# Editing a nanobody against a DUF982 domain-containing protein

The target is a DUF982 domain-containing protein from Phyllobacteriaceae.

Target sequence: MNRGYFSPPVTVALLIDRVGVYRNVLSAEEAARLLVGYWPKKGRAKRFAAMRACLEVGEGRADAKVARAAFIAAVHEAEIYVKD

Starting nanobody, numbered sequentially along the chain: DVQLVESGGGLVNPGGSLRLSCAASGRTSSIGVMGWFRQAPGKEREFVVAILTKGGGSDAVSLEGRFTISRDNAKNTVYLQINSLRPEDTAVYYCASLTPGGTSGSTEEDYVDYWGQGTLVTVSS

Predicted starting complex, target first:
């Protein structure tokens, strides 16, 4: 499967086990692992769109830029902070 | 196409545990994500948890609280372990799968390409 490397990476602040951590998301594969994990209950529609986009990159059906944009949209919907 | 068959539902006492299974058959190589939704009486079906069926990563994912999803890719099967069951966990639990190139829409369910028939979990009160 294509890993789908992001250029540039996306850095997000996640709440993992009640601890806020920054995670550098380097690829569509890494984004997919986060998307299937714990996600805020509100604003989840774009979460699944991003999952779909990441799967399509892995199959060579889409460019990593598409998954990167979808992932950023999902994190914004979830009110997850994206570091500049 | 893909068929998903759930099993393991039943009646349990509060504080008990259940392990649900979902076996996939057919064109299983097309599946990228498998997971679980549930629908409590009088409520909308809601997403519970999922796991990737392809790529790297752990064969099991534990989420905060009482739910653990695990995969056995050799059997094309995922499991949902539910611990410390409460009456509010009473629901029909549906296995769901997503594939590349599948459907899209405005809700989480619109992205699910295949559903199982559902298995009922009842927690007595």
């Amino acid at each position: 499967m294509n890993r789908g490397y992001f250029s540039p990476p996306v850095t997000v602040a996640l709440l993992i086990d009640r601890v806020g951590v920054y995670r550098n998301v380097l690829s569509a594969e890494e984004a997919a692992r986060l998307l299937v994990g714990y996600w805020p209950k509100k604003g989840r529609a774009k979460r699944f769109a991003a999952m779909r986009a990441c799967l399509e990159v892995g199959e060579g059906r889409a460019d990593a830029k598409v998954a990167r944009a979808a992932f950023i949209a999902a994190v914004h919907e979830a009110e997850i902070y994206v570091k500049d | 196409d893909v068929q998903l068959v759930e099993s393991g539902g039943g009646l349990v006492n509060p504080g008990g545990s259940l392990r649900l299974s979902c076996a996939a058959s057919g064109r299983t190589s097309s599946i990228g994500v498998m997971g679980w939704f549930r629908q409590a009486p009088g409520k909308e079906r809601e997403f519970v948890v999922a796991i990737l069926t392809k790529g790297g990563g752990s064969d099991a994912v534990s989420l905060e609280g009482r739910f653990t999803i695990s995969r056995d890719n050799a059997k094309n099967t995922v499991y949902l372990q539910i611990n410390s069951l409460r009456p509010e966990d009473t629901a029909v639990y549906y296995c769901a799968s997503l594939t590349p190139g599948g459907t899209s829409g405005s809700t989480e369910e619109d992205y699910v390409d295949y559903w199982g028939q559902g298995t009922l979990v009842t927690v007595s009160s």

All structures and outcomes here are computed predictions, untested by experiment.

## L98D

L98, in the binder's CDR3, rests against target F48 and M51. Were the binder to take on L98D, the predicted result would be a large loss of binding. No reliable pose emerges, probably because burying a carboxylate against hydrophobic side chains is costly. The starting design remains the current lead.

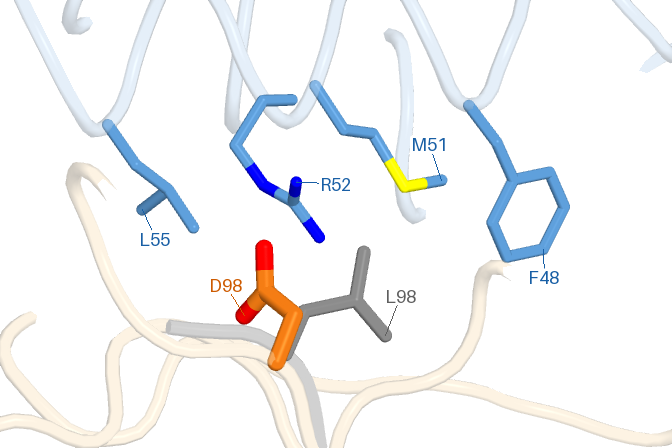
L98D laid onto the earlier pose near target F48, M51, R52 and L55, with the old side chain gray, the new one orange and target residues blue. Dashes in these pictures mark polar contacts in a single prediction; the text counts only contacts that most of the models share.

## S106I

CDR3 residue S106 only grazes target A45. S106I is flagged as probably indistinguishable from the current lead in predicted binding. Isoleucine makes the same marginal contact, so its extra hydrophobic surface seems to go unused. Serine stays.

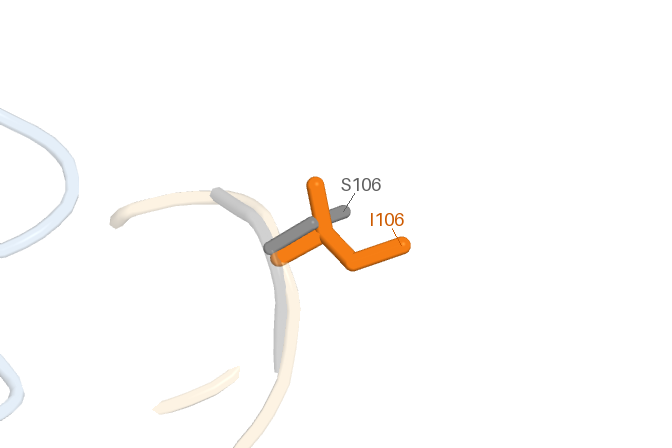
S106I, with no target residue near enough to draw.

## P100Q and G102H

In CDR3, P100 lies against target L55, E56, E59 and R61, while the G102 backbone hydrogen-bonds to target R52. According to the prediction, P100Q with G102H makes the binder much worse at holding the target. The variant has no dependable pose, and neither edit can be blamed separately. Both are dropped.

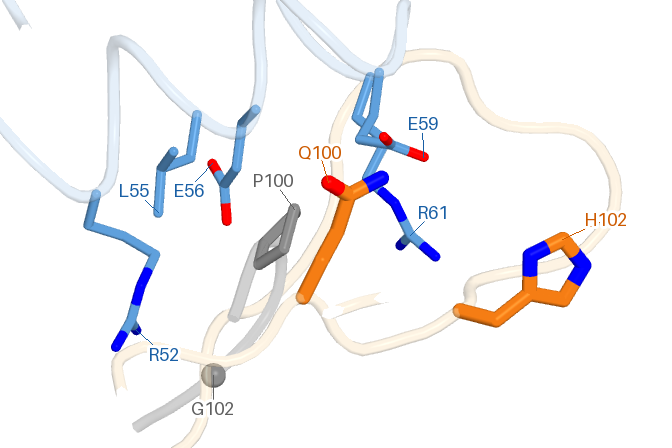
P100Q and G102H laid onto the earlier pose near target R52, L55, E56, E59 and R61.

## G102M and E108P

This variant replaces binder G102, bonded to target R52, and binder E108, which contacts target R44 and F48. Predicted affinity declines steeply from the current lead, and the binder cannot be placed with confidence. Losing glycine's flexibility or adding proline's rigidity could each distort CDR3. Neither edit is kept.

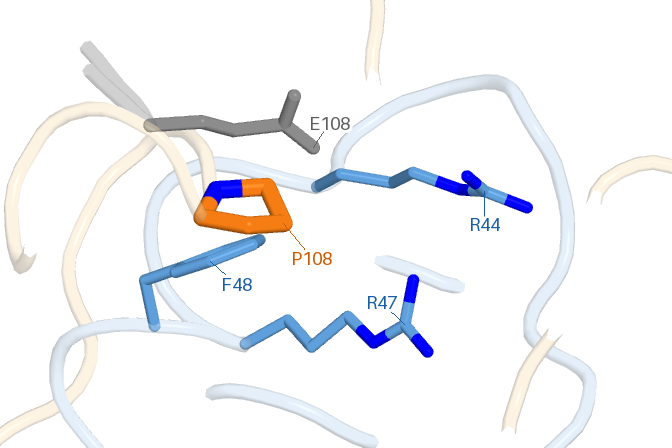
E108P laid onto the earlier pose near target R44, R47 and F48.

## L52F and P100L

CDR2 residue L52 touches target A32, R33 and V36, and binder P100 covers target L55, E56, E59 and R61. With L52F and P100L, the complex is predicted to form more readily, and this variant becomes the current lead.

Binder F52 keeps target A32 and V36 and reaches M51, C54 and L55, while binder L100 contacts target L55, E56 and E59. Binder V33 loses its packing, and binder L63 gains a backbone hydrogen bond with target G37. The ring plausibly fills a hydrophobic patch more completely, though this pair cannot apportion the credit.

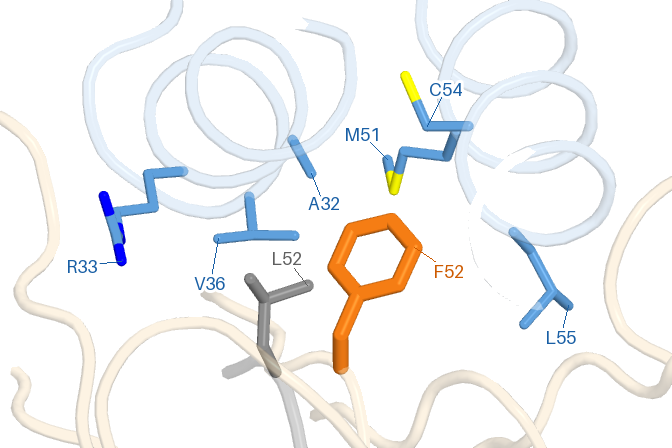
L52F among target A32, R33, V36, M51, C54 and L55.

## G102P

Here binder G102, with its backbone bond to target R52, changes alone. Following G102P, the binder is expected to bind far less tightly. No convincing pose remains, which suggests that the loop needs a backbone shape proline cannot adopt. Glycine stays.

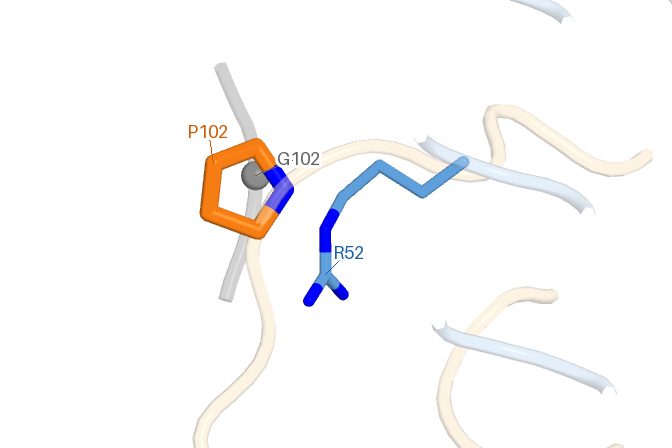
G102P beside target R52.

## G57Y

G57 in CDR2 just brushes target R33. Were the binder to take on G57Y, the modelled result would be improved binding, so the edit joins the current lead.

The tyrosine contacts target A28, E29, A32, C54 and G58 and hydrogen-bonds to the backbones of the last two. Nearby contacts shift: binder D59 gains a salt bridge with target R33, while binder K54 loses one with target E59. The likely benefit is a ring covering surface that glycine leaves bare.

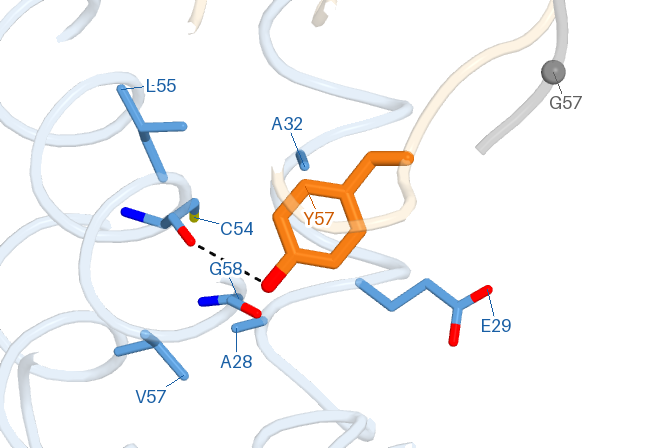
G57Y, with the old binder laid onto the new pose, near target A28, E29, A32, C54 and G58.

## G101Y and G105T

In CDR3, the G101 backbone hydrogen-bonds to target E56, and G105 skims target A45. The prediction flags G101Y with G105T as probably much looser than the current lead.

Binder Y101 instead touches and hydrogen-bonds to target R61, T105 finds no steady partner, and binder G102 loses its bond to target R52. Disturbed backbone bonding may explain the loss, though either edit could be responsible. Both are discarded.

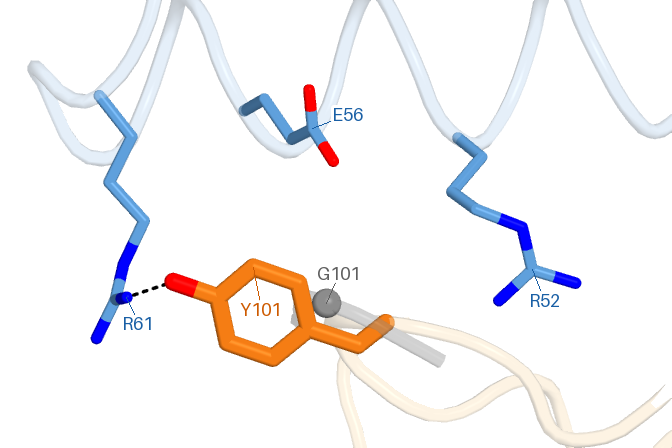
G101Y near target R52, E56 and R61.

## F52Y and L100F

Binder F52 sits against target A32, V36, M51, C54 and L55, and binder L100 now meets target L55, E56, E59 and R61. According to the prediction, F52Y with L100F makes the binder worse at holding the target.

The tyrosine hydrogen-bonds to the target M51 backbone but loses C54, and the new phenylalanine retains only target L55 and E59. A partly buried hydroxyl or a poorly fitting ring could be the cost. The current lead stands.

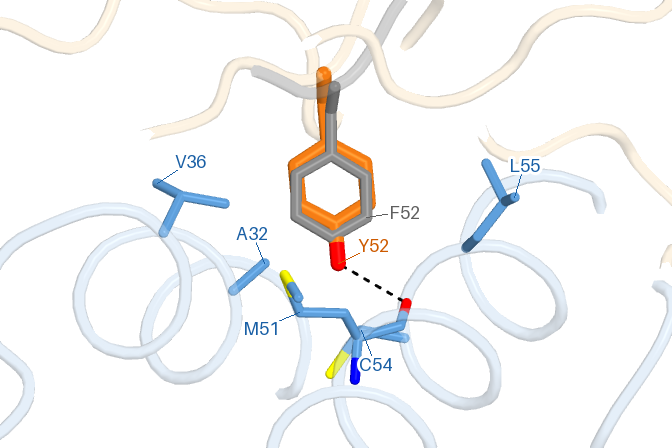
F52Y among target A32, V36, M51, C54 and L55.

## G55D

The backbone of CDR2 residue G55 hydrogen-bonds to target E59. With G55D, computed affinity improves over the current lead, and the edit is carried forward.

The aspartate itself scarcely reaches target M1. However, binder G56 and S58 gain hydrogen bonds to target R33, while binder Y57 trades target A28 and C54 for M1. The benefit therefore looks indirect, perhaps arising from a repositioned CDR2.

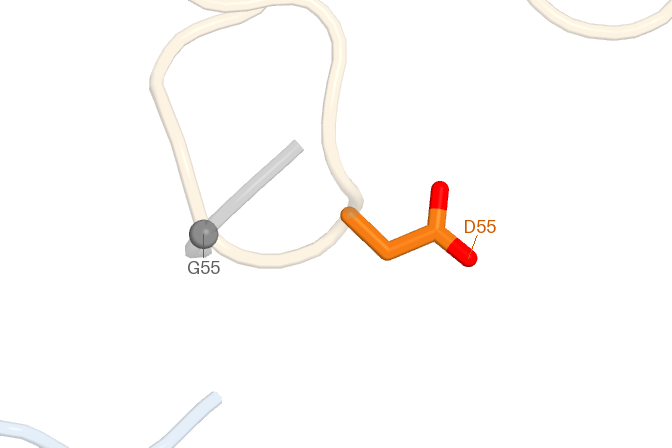
G55D, with the old binder laid onto the new pose and no target residue near enough to draw.

## Y111N

CDR3 residue Y111 leans on target A45, F48 and A49, and its backbone bonds to target R52. Upon Y111N, the complex is predicted to form about as readily.

Asparagine keeps the F48 and R52 contacts and hydrogen-bonds to the A45 backbone, while binder S104 picks up target A49 and R52. These gains may offset the missing ring. Tyrosine is retained.

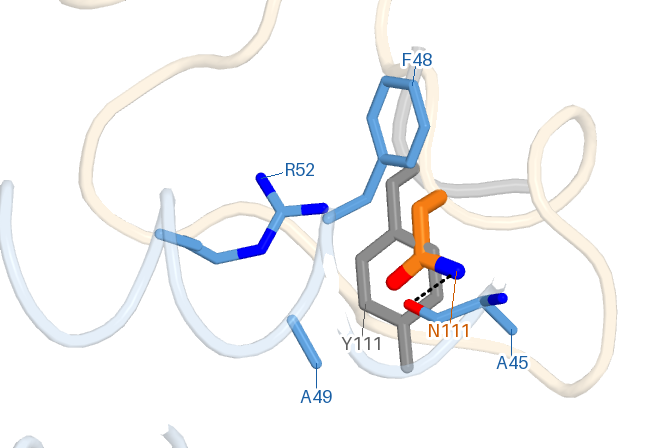
Y111N beside target A45, F48, A49 and R52.

## D55N and L100R

Binder D55 is only in glancing contact with target M1, whereas binder L100 rests on target L55, E56, E59 and R61. Following D55N and L100R, the binder is expected to bind much less tightly.

The arginine forms a salt bridge with target E59 but sits close to the positive R61. The asparagine touches target G58, and binder G56 and S58 lose their bonds to target R33. Charge repulsion and a shifted CDR2 are both plausible causes. Neither edit is kept.

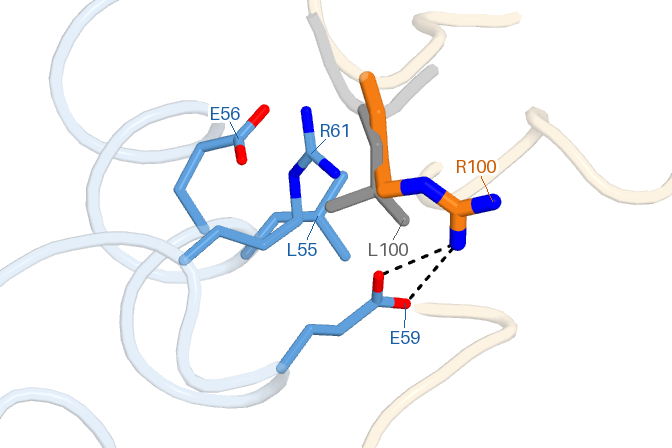
L100R near target L55, E56, E59 and R61.

## G32N

G32 in CDR1 lightly touches target L55. Were the binder to take on G32N, predicted binding would fall sharply. Asparagine settles against L55, but binder F37 loses target F48, and binder K54 loses target L55 and E59. Despite some new contacts elsewhere, the added bulk may push the binder out of its seat. Glycine stays.

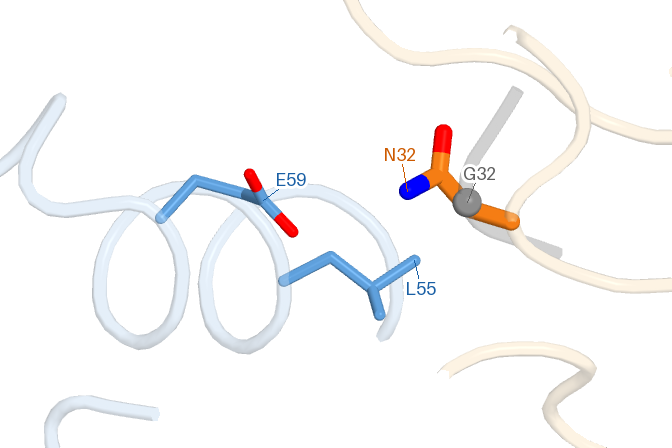
G32N near target L55 and E59.

## L98W and E108F

Binder L98 and E108 both contact target F48, and E108 also meets target R44. L98W with E108F is flagged in the prediction as probably far looser than the current lead. Two large rings might crowd F48, but there is no trustworthy pose to confirm this. Both edits are dropped.

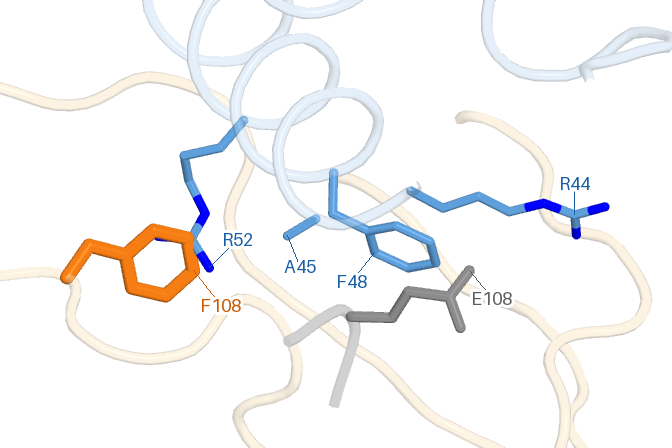
E108F laid onto the earlier pose near target R44, A45, F48 and R52.

## Y111R

Binder Y111 again starts against target A45, F48 and A49, with a backbone bond to R52. According to the prediction, Y111R makes the binder worse at holding the target, so it is not adopted.

Arginine preserves these contacts and adds a bond to the A45 backbone, although binder L98 loses target F48. The local contacts do not readily explain the decline. Since neutral asparagine is tolerated, positive charge beside an arginine-rich helix may be the problem.

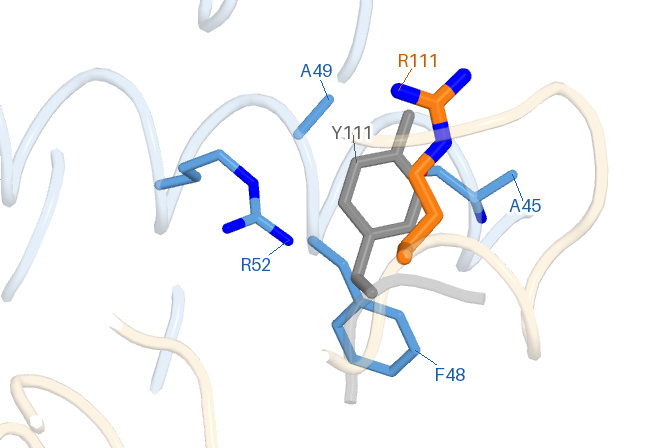
Y111R beside target A45, F48, A49 and R52.

## L100P

This edit restores the starting proline where binder L100 contacts target L55, E56, E59 and R61. Modelled affinity declines from the current lead. Proline now reaches only L55 and R61, suggesting that leucine covers this patch better in the present design. Leucine stays, with its contribution now shown separately.

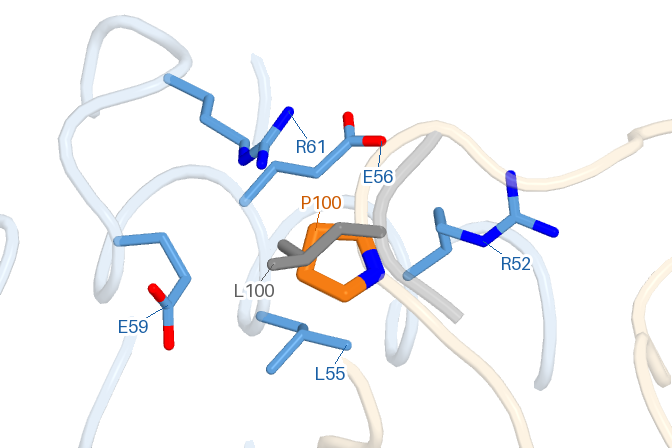
L100P near target R52, L55, E56, E59 and R61.

## G32A and G102H

Binder G32 grazes target L55, and binder G102 bonds through its backbone to target R52. With G32A and G102H, the complex is predicted to form far less readily.

Both local contacts survive, but binder F37 loses target F48 and binder G56 loses its bond to target R33. As with G32N, the binder may be displaced, though either edit could contribute. Both glycines stay.

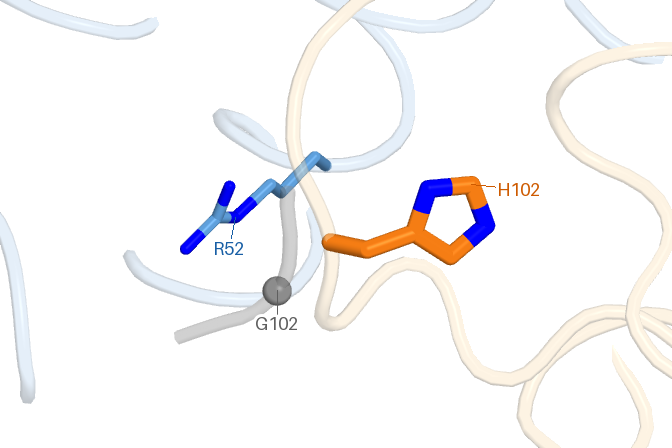
G102H beside target R52.

## L98Y

Binder L98 lies against target F48. Following L98Y, the binder is expected to bind far less tightly, and no credible pose is found. Taken with the aspartate and tryptophan variants, this suggests a snug hydrophobic site unsuited to charge or large rings. Leucine is kept.

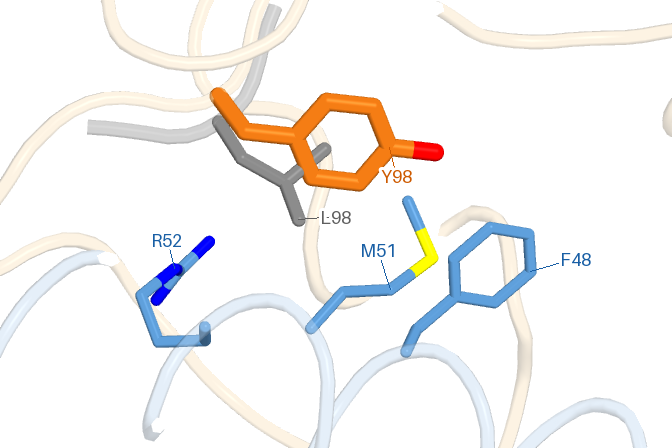
L98Y laid onto the earlier pose near target F48, M51 and R52.

## The final design and what the predictions favor

The best design carries L52F, G55D, G57Y and P100L. It has a confidently modelled interface and is predicted to bind far better than the starting nanobody.

Final sequence: DVQLVESGGGLVNPGGSLRLSCAASGRTSSIGVMGWFRQAPGKEREFVVAIFTKDGYSDAVSLEGRFTISRDNAKNTVYLQINSLRPEDTAVYYCASLTLGGTSGSTEEDYVDYWGQGTLVTVSS

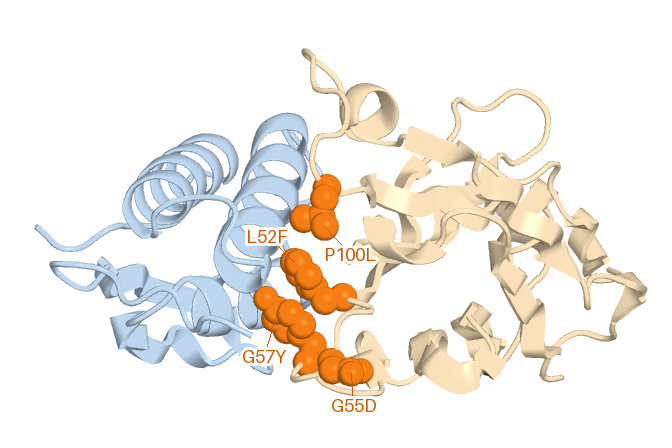
The final complex, with the target pale blue, the binder pale orange and the changed side chains as orange spheres.

The predictions favor a binder that surrounds target F48 and R52. Binder F37, F47, L98, E108 and Y111 gather around F48, with leucine preferred at 98 and either tyrosine or asparagine accepted at 111. Target R52 takes a salt bridge from binder D113 and hydrogen bonds with the backbones of T99, G102, T103 and Y111.

On the neighboring surface, they favor binder F52 against target A32, V36, M51 and L55, binder Y57 over target E29 and A32, and binder L100 across target L55, E56, E59 and R61. Aspartate at binder position 55 appears to help CDR2 hydrogen-bond to target R33.

Within the binder, they disfavor aspartate or large rings at 98, arginine at 111 and possibly at 100, and replacement of G32, G102 or perhaps G101, although several of those edits appear only in pairs. Glycines need individual judgment: G55 and G57 profit from side chains, while G32 and the CDR3 glycines that bond to the target seem best left alone.